Antibody variants against ComG operon protein 7

The surface that this antibody Fv covered on ComG operon protein 7, from Bacillaceae, consisted of β-strands and their adjoining loops, with aromatic and aliphatic side chains lying among acidic and basic ones. All structures and outcomes described here were computed predictions, and none was measured in an assay.

Target sequence: MPTLFFLLLLTLYLLWQVDYYHREQAYLHNQKNLMHLENLLHIGVQKAVTNHEHDFFIRLPIGDVLGERLEDSEGTYKLKATLRNGKERVATFTVSPSGEMLHYKEGD

Starting Fv: VH: QITLKESGPTLVKPTQTLTLTCTFSGFSLNKGIVFVSWIRQPPGKALEWLASIASKELKLYNPSLKSRLTVTKDTSKNQVVLTMTNMDPVDTATYYCARVRLGALDYWGQGTLVTVSS VL: DIQMTQSPSSLSTSVGDRVTITCRASQDNILPVAWYQQKPGKAPKLLIYDTDNRESGVASRFSGSGSGTDFTFTISSLQPEDVATYFCQQATSDSTTFGQGTKLEIK

Predicted complex (target, then binder):
Amino acid sequence: MPTLFFLLLLTLYLLWQVDYYHREQAYLHNQKNLMHLENLLHIGVQKAVTNHEHDFFIRLPIGDVLGERLEDSEGTYKLKATLRNGKERVATFTVSPSGEMLHYKEGD
Amino acid sequence: QITLKESGPTLVKPTQTLTLTCTFSGFSLNKGIVFVSWIRQPPGKALEWLASIASKELKLYNPSLKSRLTVTKDTSKNQVVLTMTNMDPVDTATYYCARVRLGALDYWGQGTLVTVSS
Amino acid sequence: DIQMTQSPSSLSTSVGDRVTITCRASQDNILPVAWYQQKPGKAPKLLIYDTDNRESGVASRFSGSGSGTDFTFTISSLQPEDVATYFCQQATSDSTTFGQGTKLEIK
Repeated sequence: MPTLFFLLLLTLYLLWQVDYYHREQAYLHNQKNLMHLENLLHIGVQKAVTNHEHDFFIRLPIGDVLGERLEDSEGTYKLKATLRNGKERVATFTVSPSGEMLHYKEGD
Repeated sequence: QITLKESGPTLVKPTQTLTLTCTFSGFSLNKGIVFVSWIRQPPGKALEWLASIASKELKLYNPSLKSRLTVTKDTSKNQVVLTMTNMDPVDTATYYCARVRLGALDYWGQGTLVTVSS
Repeated sequence: DIQMTQSPSSLSTSVGDRVTITCRASQDNILPVAWYQQKPGKAPKLLIYDTDNRESGVASRFSGSGSGTDFTFTISSLQPEDVATYFCQQATSDSTTFGQGTKLEIK
């Protein structure tokens, strides 16, 4: 009688569907975090370009942006973006005298 | 383990300048951009924020006290220093330093009681 | 500047009771609040950050909620060790503001 065989196939199928659903939800959550961090870093770059010679701090509903101008390098900034859930991203870049962003690099 | 400790005089005369130092252990002020806040609490009263510092150029002050406050950071000593001028008996309080993360104060020093009297 | 108005100023209740403390911001800036516990002679301790997130090591009976200008801190079942003063707090880009505190006692 093949009844046990069909039950095993159904069980494997359901386990596969649950696993697929969890993997899809994890992927979407990670992409949302990356988009929010990219938005915060973009806001930080814009602030550095307009606020040229100063450190800055911006509190927004999605998170915080902290920018520090490094003393040892002309026009170089270090940014830290932090989401409300604690996830962080750091970036470094240089603002030219003409206001152009150069050498943008993520990671510390 | 991250700890903060306030140090400075416990008795100050009216009109004198108070200088308090917050020393970090288990965390380096040199390795990141982080706010440190100074808060005071008069005996039996509410907490009052005084100032916060993240860098040499990024400092925030309570507007009602701004003319009397200076905050500085010494990364080589892993310290933050608060200076408050023209002390008055109403400034008698316990003074705390605390680390800021996401707008909240996650680590506090034990506090130091500063009494202002003749 | 944001003003944080906390109520009640004091509260006396029994072990096992549900405790509710509220905090009102003077304007809606779409920013979260934090809640602190302070026992006599001690520094404040962070309980709740980002309006509704418990700090690591904080008992599950403590919770926070709210949005806009109205925020609530709740102890679901009061324990004897919860006798303390509780504060709300909000930070903006420019400042940090505390509520005036709520003194919680056991009957």

Numbering is sequential along each chain. Binder residues are marked VH or VL, and all others belong to the target. Each mutant was made from the running best, initially the starting Fv, and compared with it.

The first mutant combined VH L58Q with VL D50Y. The leucine had rested against target F56 and F57, and the aspartate against R84. This pair underperformed the start in silico and was dropped. The Fv could no longer be placed reliably on the target. A polar glutamine may have suited the aromatic patch poorly, but losing the acid beside R84 could also have been responsible.

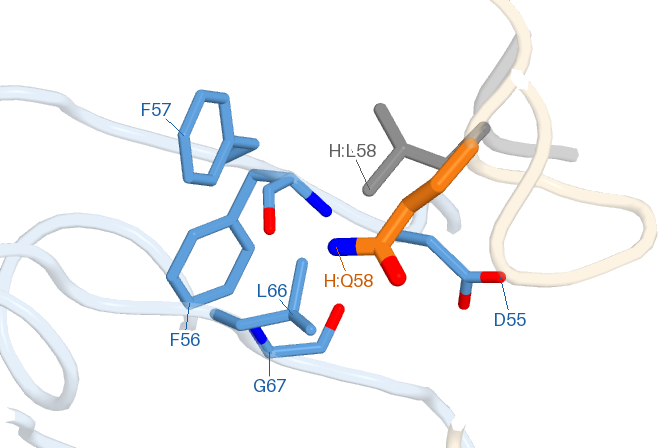
VH L58Q laid onto the starting pose near target F56, F57 and L66, with the old side chain gray, the new one orange and target residues blue. Here and below, any dashes link polar atoms that lie close in one sampled model; the description keeps to bonds found in a majority of the models.

VH R101Y/L102T replaced an arginine salt-bridged to E88 and a leucine that lay against T82 and R84 while hydrogen-bonding through its backbone to R59. The mutant roughly matched the running best and was not kept. The tyrosine contacted G86 and hydrogen-bonded to its backbone, perhaps offsetting the lost bridge and the threonine's merely glancing contacts.

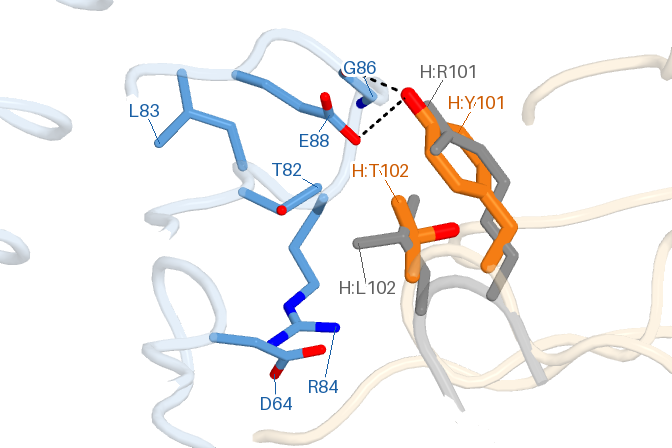
VH R101Y/L102T with target T82, R84, G86 and E88.

In VH L58F with VL A91Y, aromatic rings replaced the leucine on F56 and F57 and an alanine whose backbone hydrogen-bonded to R59. The running best outperformed this mutant in silico and stayed in place. No dependable binding geometry emerged, so crowding by either larger side chain was only a possible explanation.

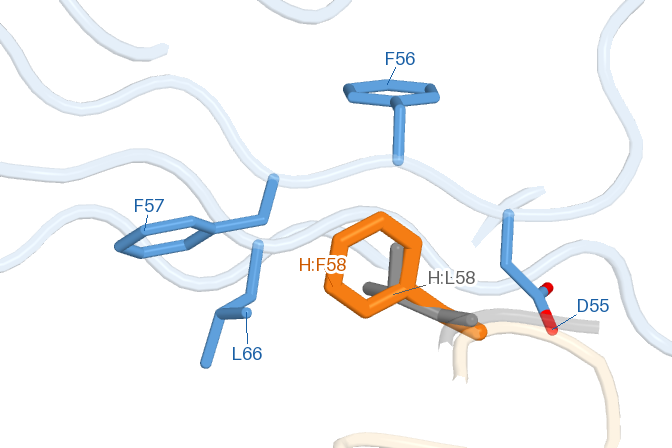
VH L58F with target D55, F56, F57 and L66.

VH R101L/G103E exchanged the arginine paired with E88 and a glycine that grazed R59. Predicted performance was essentially unchanged, and the start was retained. The leucine only brushed T82 and E88, while the glutamate formed a salt bridge with R84 and VL S93 met F57. One ion pair may have compensated for the other.

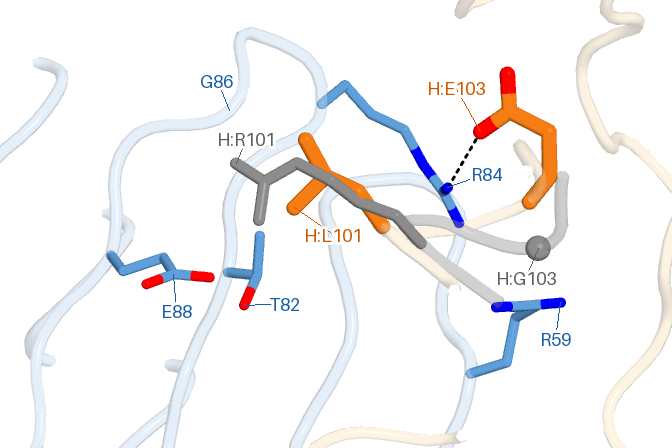
VH R101L/G103E with target R59, T82, R84 and E88.

VH S55T/V100D altered a serine hydrogen-bonded to D55 and a valine with no persistent target contact. It outperformed the start in silico by a wide margin and became the running best. The threonine kept the hydrogen bond and reached E68, and the aspartate made light contact with R59. VH L58 gained contact with L66, and VH L102 with D64 and L83, although VH I33 left E68 and VH L102 lost its bond to R59. An acid near R59 plausibly offered charge complementarity, but this mutant alone could not apportion the credit.

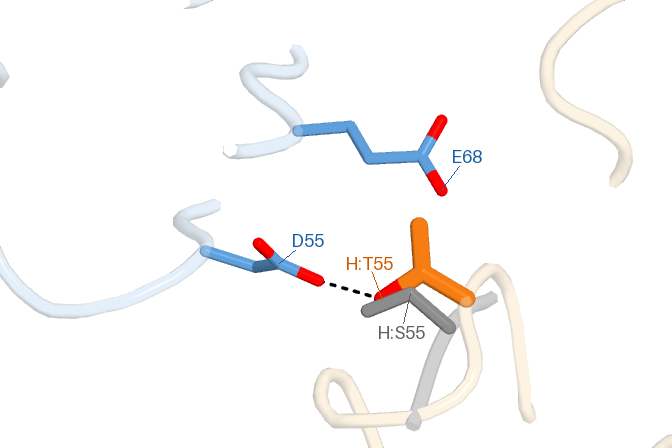
VH S55T with target D55 and E68.

VH L102F was then paired with VL P32A. The leucine had contacted D64, T82, L83 and R84, with a backbone hydrogen bond to R84, which the proline just reached. The combination underperformed in silico and was set aside. Phenylalanine retained only T82, and alanine had no lasting partner. Contacts appeared at K78 and D55, while VL I30 lost P61 and VL S93 lost its bond to the R59 backbone. The ring may have fitted poorly, or the proline may have supported its loop.

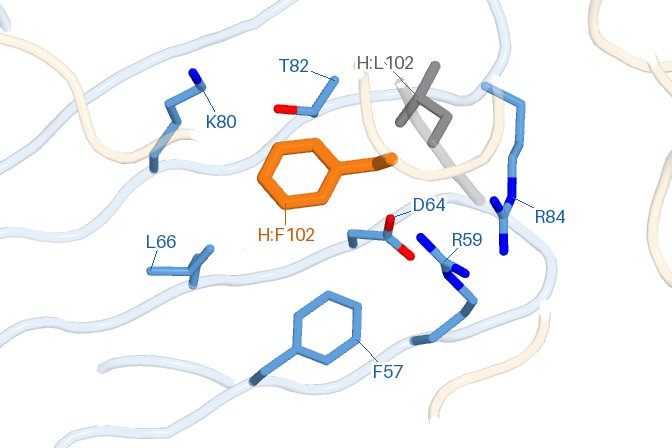
VH L102F with target D64, T82 and R84.

VH I33E with VL P32D put acids in place of an isoleucine that touched L66 and bonded through its backbone to K80, and of the proline near R84. In silico the mutant underperformed, leaving the running best as it was. The acids formed salt bridges with K78 and R84 respectively, but the glutamate also lay near E68, and VL I30 lost P61. Repulsion and the cost of burying charge against L66 probably outweighed the new ion pairs.

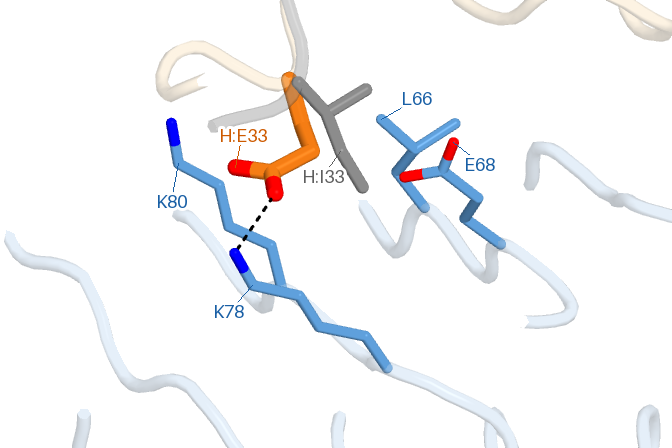
VH I33E with target L66, E68, K78 and K80.

The single change VH D100I replaced the aspartate at the edge of R59. It underperformed heavily in silico, so the aspartate stayed. Isoleucine found no stable contact, and the interface shifted: VH L58 lost L66, VH L102 lost D64 and VL I30 lost P61, while the first VH loop gained contacts with K78 and G67. Since both valine and isoleucine here accompanied much poorer predictions, the acid apparently mattered more than its slight contact suggested, perhaps by orienting the Fv toward R59.

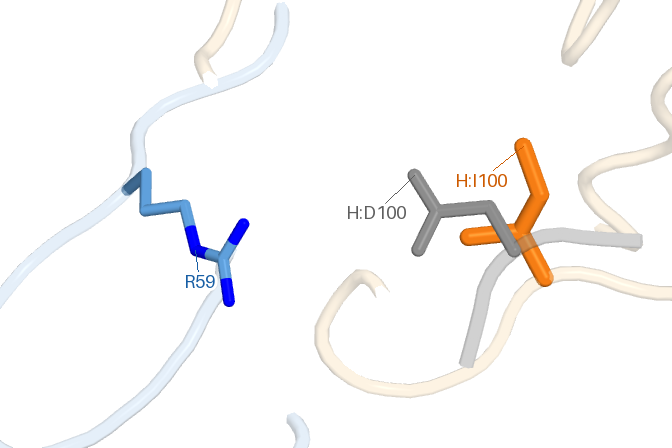
VH D100I with target R59.

VL P32W/A91Y enlarged two residues that made marginal contact with R84 and R59, respectively. This mutant underperformed the running best in silico and was discarded. Tryptophan lay against P61 and R84, whereas tyrosine only skimmed R59 and R84. Meanwhile VH L58 lost L66, VH L102 lost L83 and VL I30 lost P61, suggesting that the added bulk displaced existing packing.

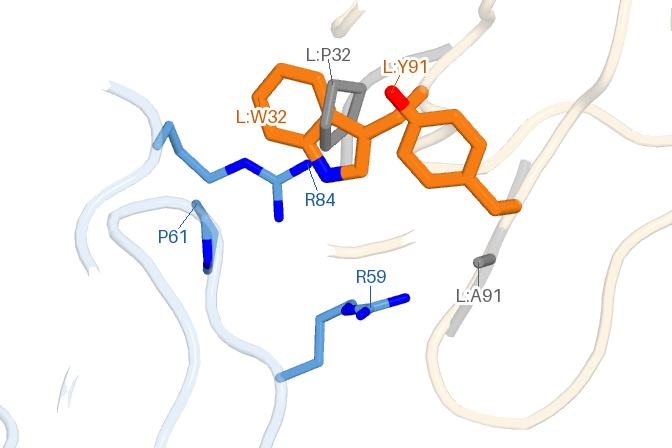
VL P32W/A91Y with target R59, P61 and R84.

Next came VH E57R with VL I30G. The glutamate had hydrogen-bonded to H54 and the D55 backbone, close to the negative charge of D55, and the isoleucine had rested on P61. The mutant outperformed the running best in silico, and both changes were carried forward. Arginine formed salt bridges with D55 and E71 and a hydrogen bond to the R69 backbone, while glycine kept only a trace of the P61 contact. Turning repulsion into attraction was the likeliest reason, though neither change was tested alone.

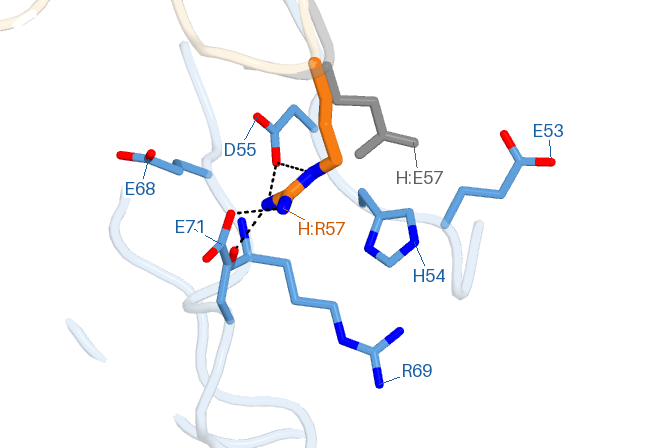
VH E57R with target H54, D55, R69 and E71.

VL N29L/S93Y replaced an asparagine on the fringe of P61 and a serine hydrogen-bonded to the R59 backbone. It underperformed in silico and was not adopted. Both new side chains made only faint contacts. The serine's bond disappeared and VL L31 lost its packing against P61, although VL T92 gained a backbone bond to R59. A small hydroxyl side chain may have approached the strand more easily than tyrosine could.

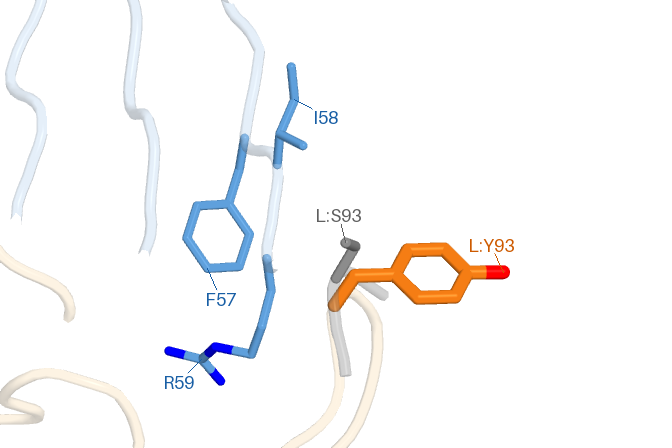
VL S93Y with target F57, I58 and R59.

VH A54P changed an alanine that scarcely reached L66. The proline mutant outperformed the running best in silico and took its place. Its own contact remained slight, but VH N30 and VH G32 gained backbone hydrogen bonds to K80, and VH I33 reached D64. Contacts of VH R57 with H54 and VH L58 with L66 were lost. Proline restricts the backbone, so the benefit may have come indirectly through loop shape.

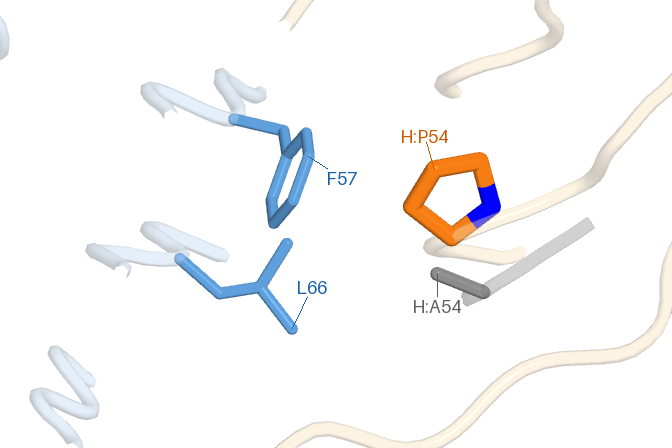
VH A54P with target F57 and L66.

VL G30S/D50N altered the glycine that grazed P61 and the aspartate lying against R84. The result was about level with the running best, which was retained. Serine sat more closely against P61, and asparagine still contacted R84, but VH D100 lost a salt bridge it had by then formed with R59, and VH L102 lost its hold on R84. The contacts did not clearly explain why these losses were tolerated.

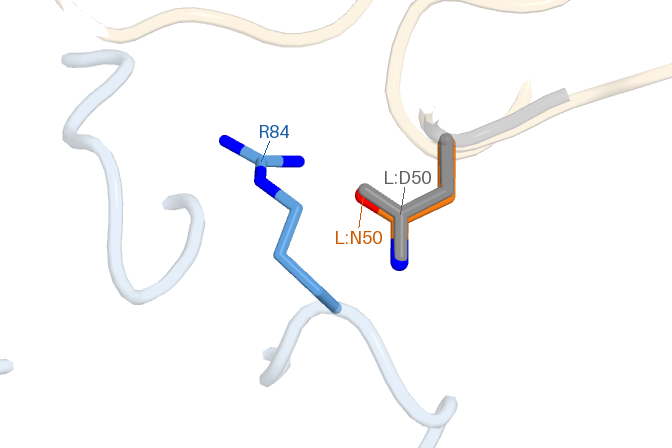
VL D50N with target R84.

VH N30D replaced an asparagine whose backbone hydrogen-bonded to K80. It made no appreciable difference in silico and was not kept. Aspartate made the same bond, as might be expected of a main-chain interaction.

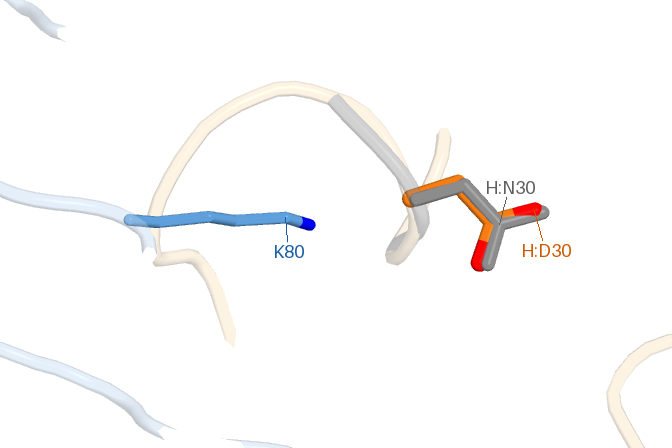
VH N30D with target K80.

VH N30D/T55S combined that change at the K80 contact with a return to serine from the threonine that bonded to D55 and touched D55, L66 and E68. The mutant performed on a par with the running best and did not replace it. Both hydrogen bonds survived, though serine no longer reached L66. VH P54 gained F57 and VH L102 gained D64 and L83, while VH R57 lost its packing against R69. The threonine methyl thus seemed dispensable, pointing to VH V100D as the main source of the earlier large gain.

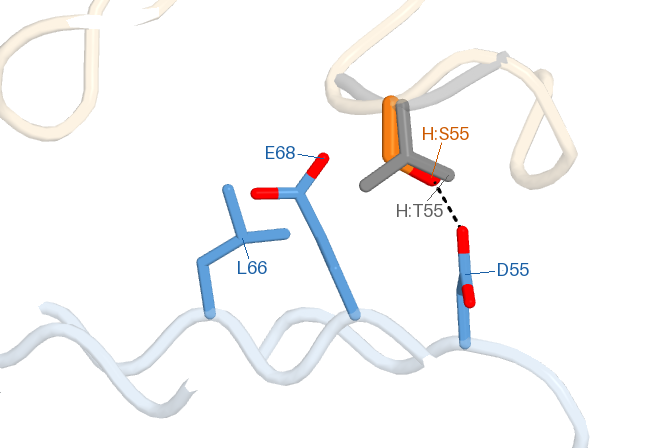
VH T55S with target D55, L66 and E68.

The overall best design carried VH A54P/S55T/E57R/V100D and VL I30G. It far outperformed the start in silico, and its interface was predicted with confidence.

Final Fv: VH: QITLKESGPTLVKPTQTLTLTCTFSGFSLNKGIVFVSWIRQPPGKALEWLASIPTKRLKLYNPSLKSRLTVTKDTSKNQVVLTMTNMDPVDTATYYCARDRLGALDYWGQGTLVTVSS VL: DIQMTQSPSSLSTSVGDRVTITCRASQDNGLPVAWYQQKPGKAPKLLIYDTDNRESGVASRFSGSGSGTDFTFTISSLQPEDVATYFCQQATSDSTTFGQGTKLEIK

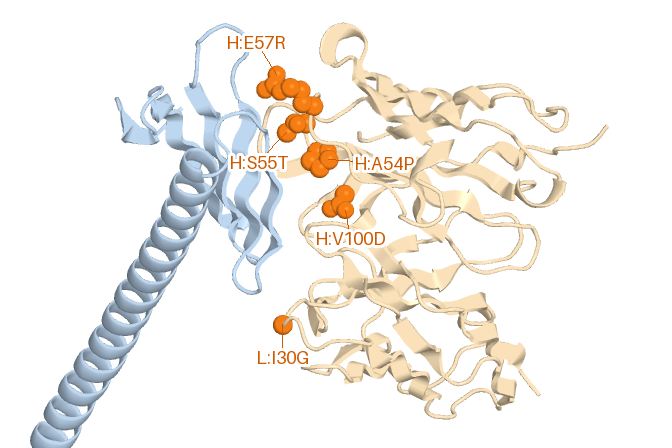
The whole final complex, with the target pale blue, the binder pale orange and side chains that differ from the start as orange spheres.

Taken together, the predictions favored charges matched to their surroundings: aspartate at VH 100 facing R59 and, on less isolated evidence, arginine at VH 57 facing D55 and E71. They also favored proline at VH 54, while either serine or threonine at VH 55 supplied the bond to D55. Aliphatic side chains carried much of the modelled packing, with VH I33 across D64 to L66 and K80 to T82, VH L58 on F56 and F57, and VH L102 on T82 and R84. VH F35 against F57, VL L31 against R59 to P61, VH K56 paired with E71 and the small VL S93 at the R59 backbone added to the interface.

The predictions argued most clearly against a branched hydrophobic residue at VH 100. Paired changes also cautioned against glutamate at VH 33, glutamine or phenylalanine at VH 58, replacing VL P32, and aromatic bulk at VH 102, VL 91 or VL 93. New salt bridges alone were no guarantee of better predicted binding, particularly where a charge displaced a hydrophobic side chain or approached a like charge.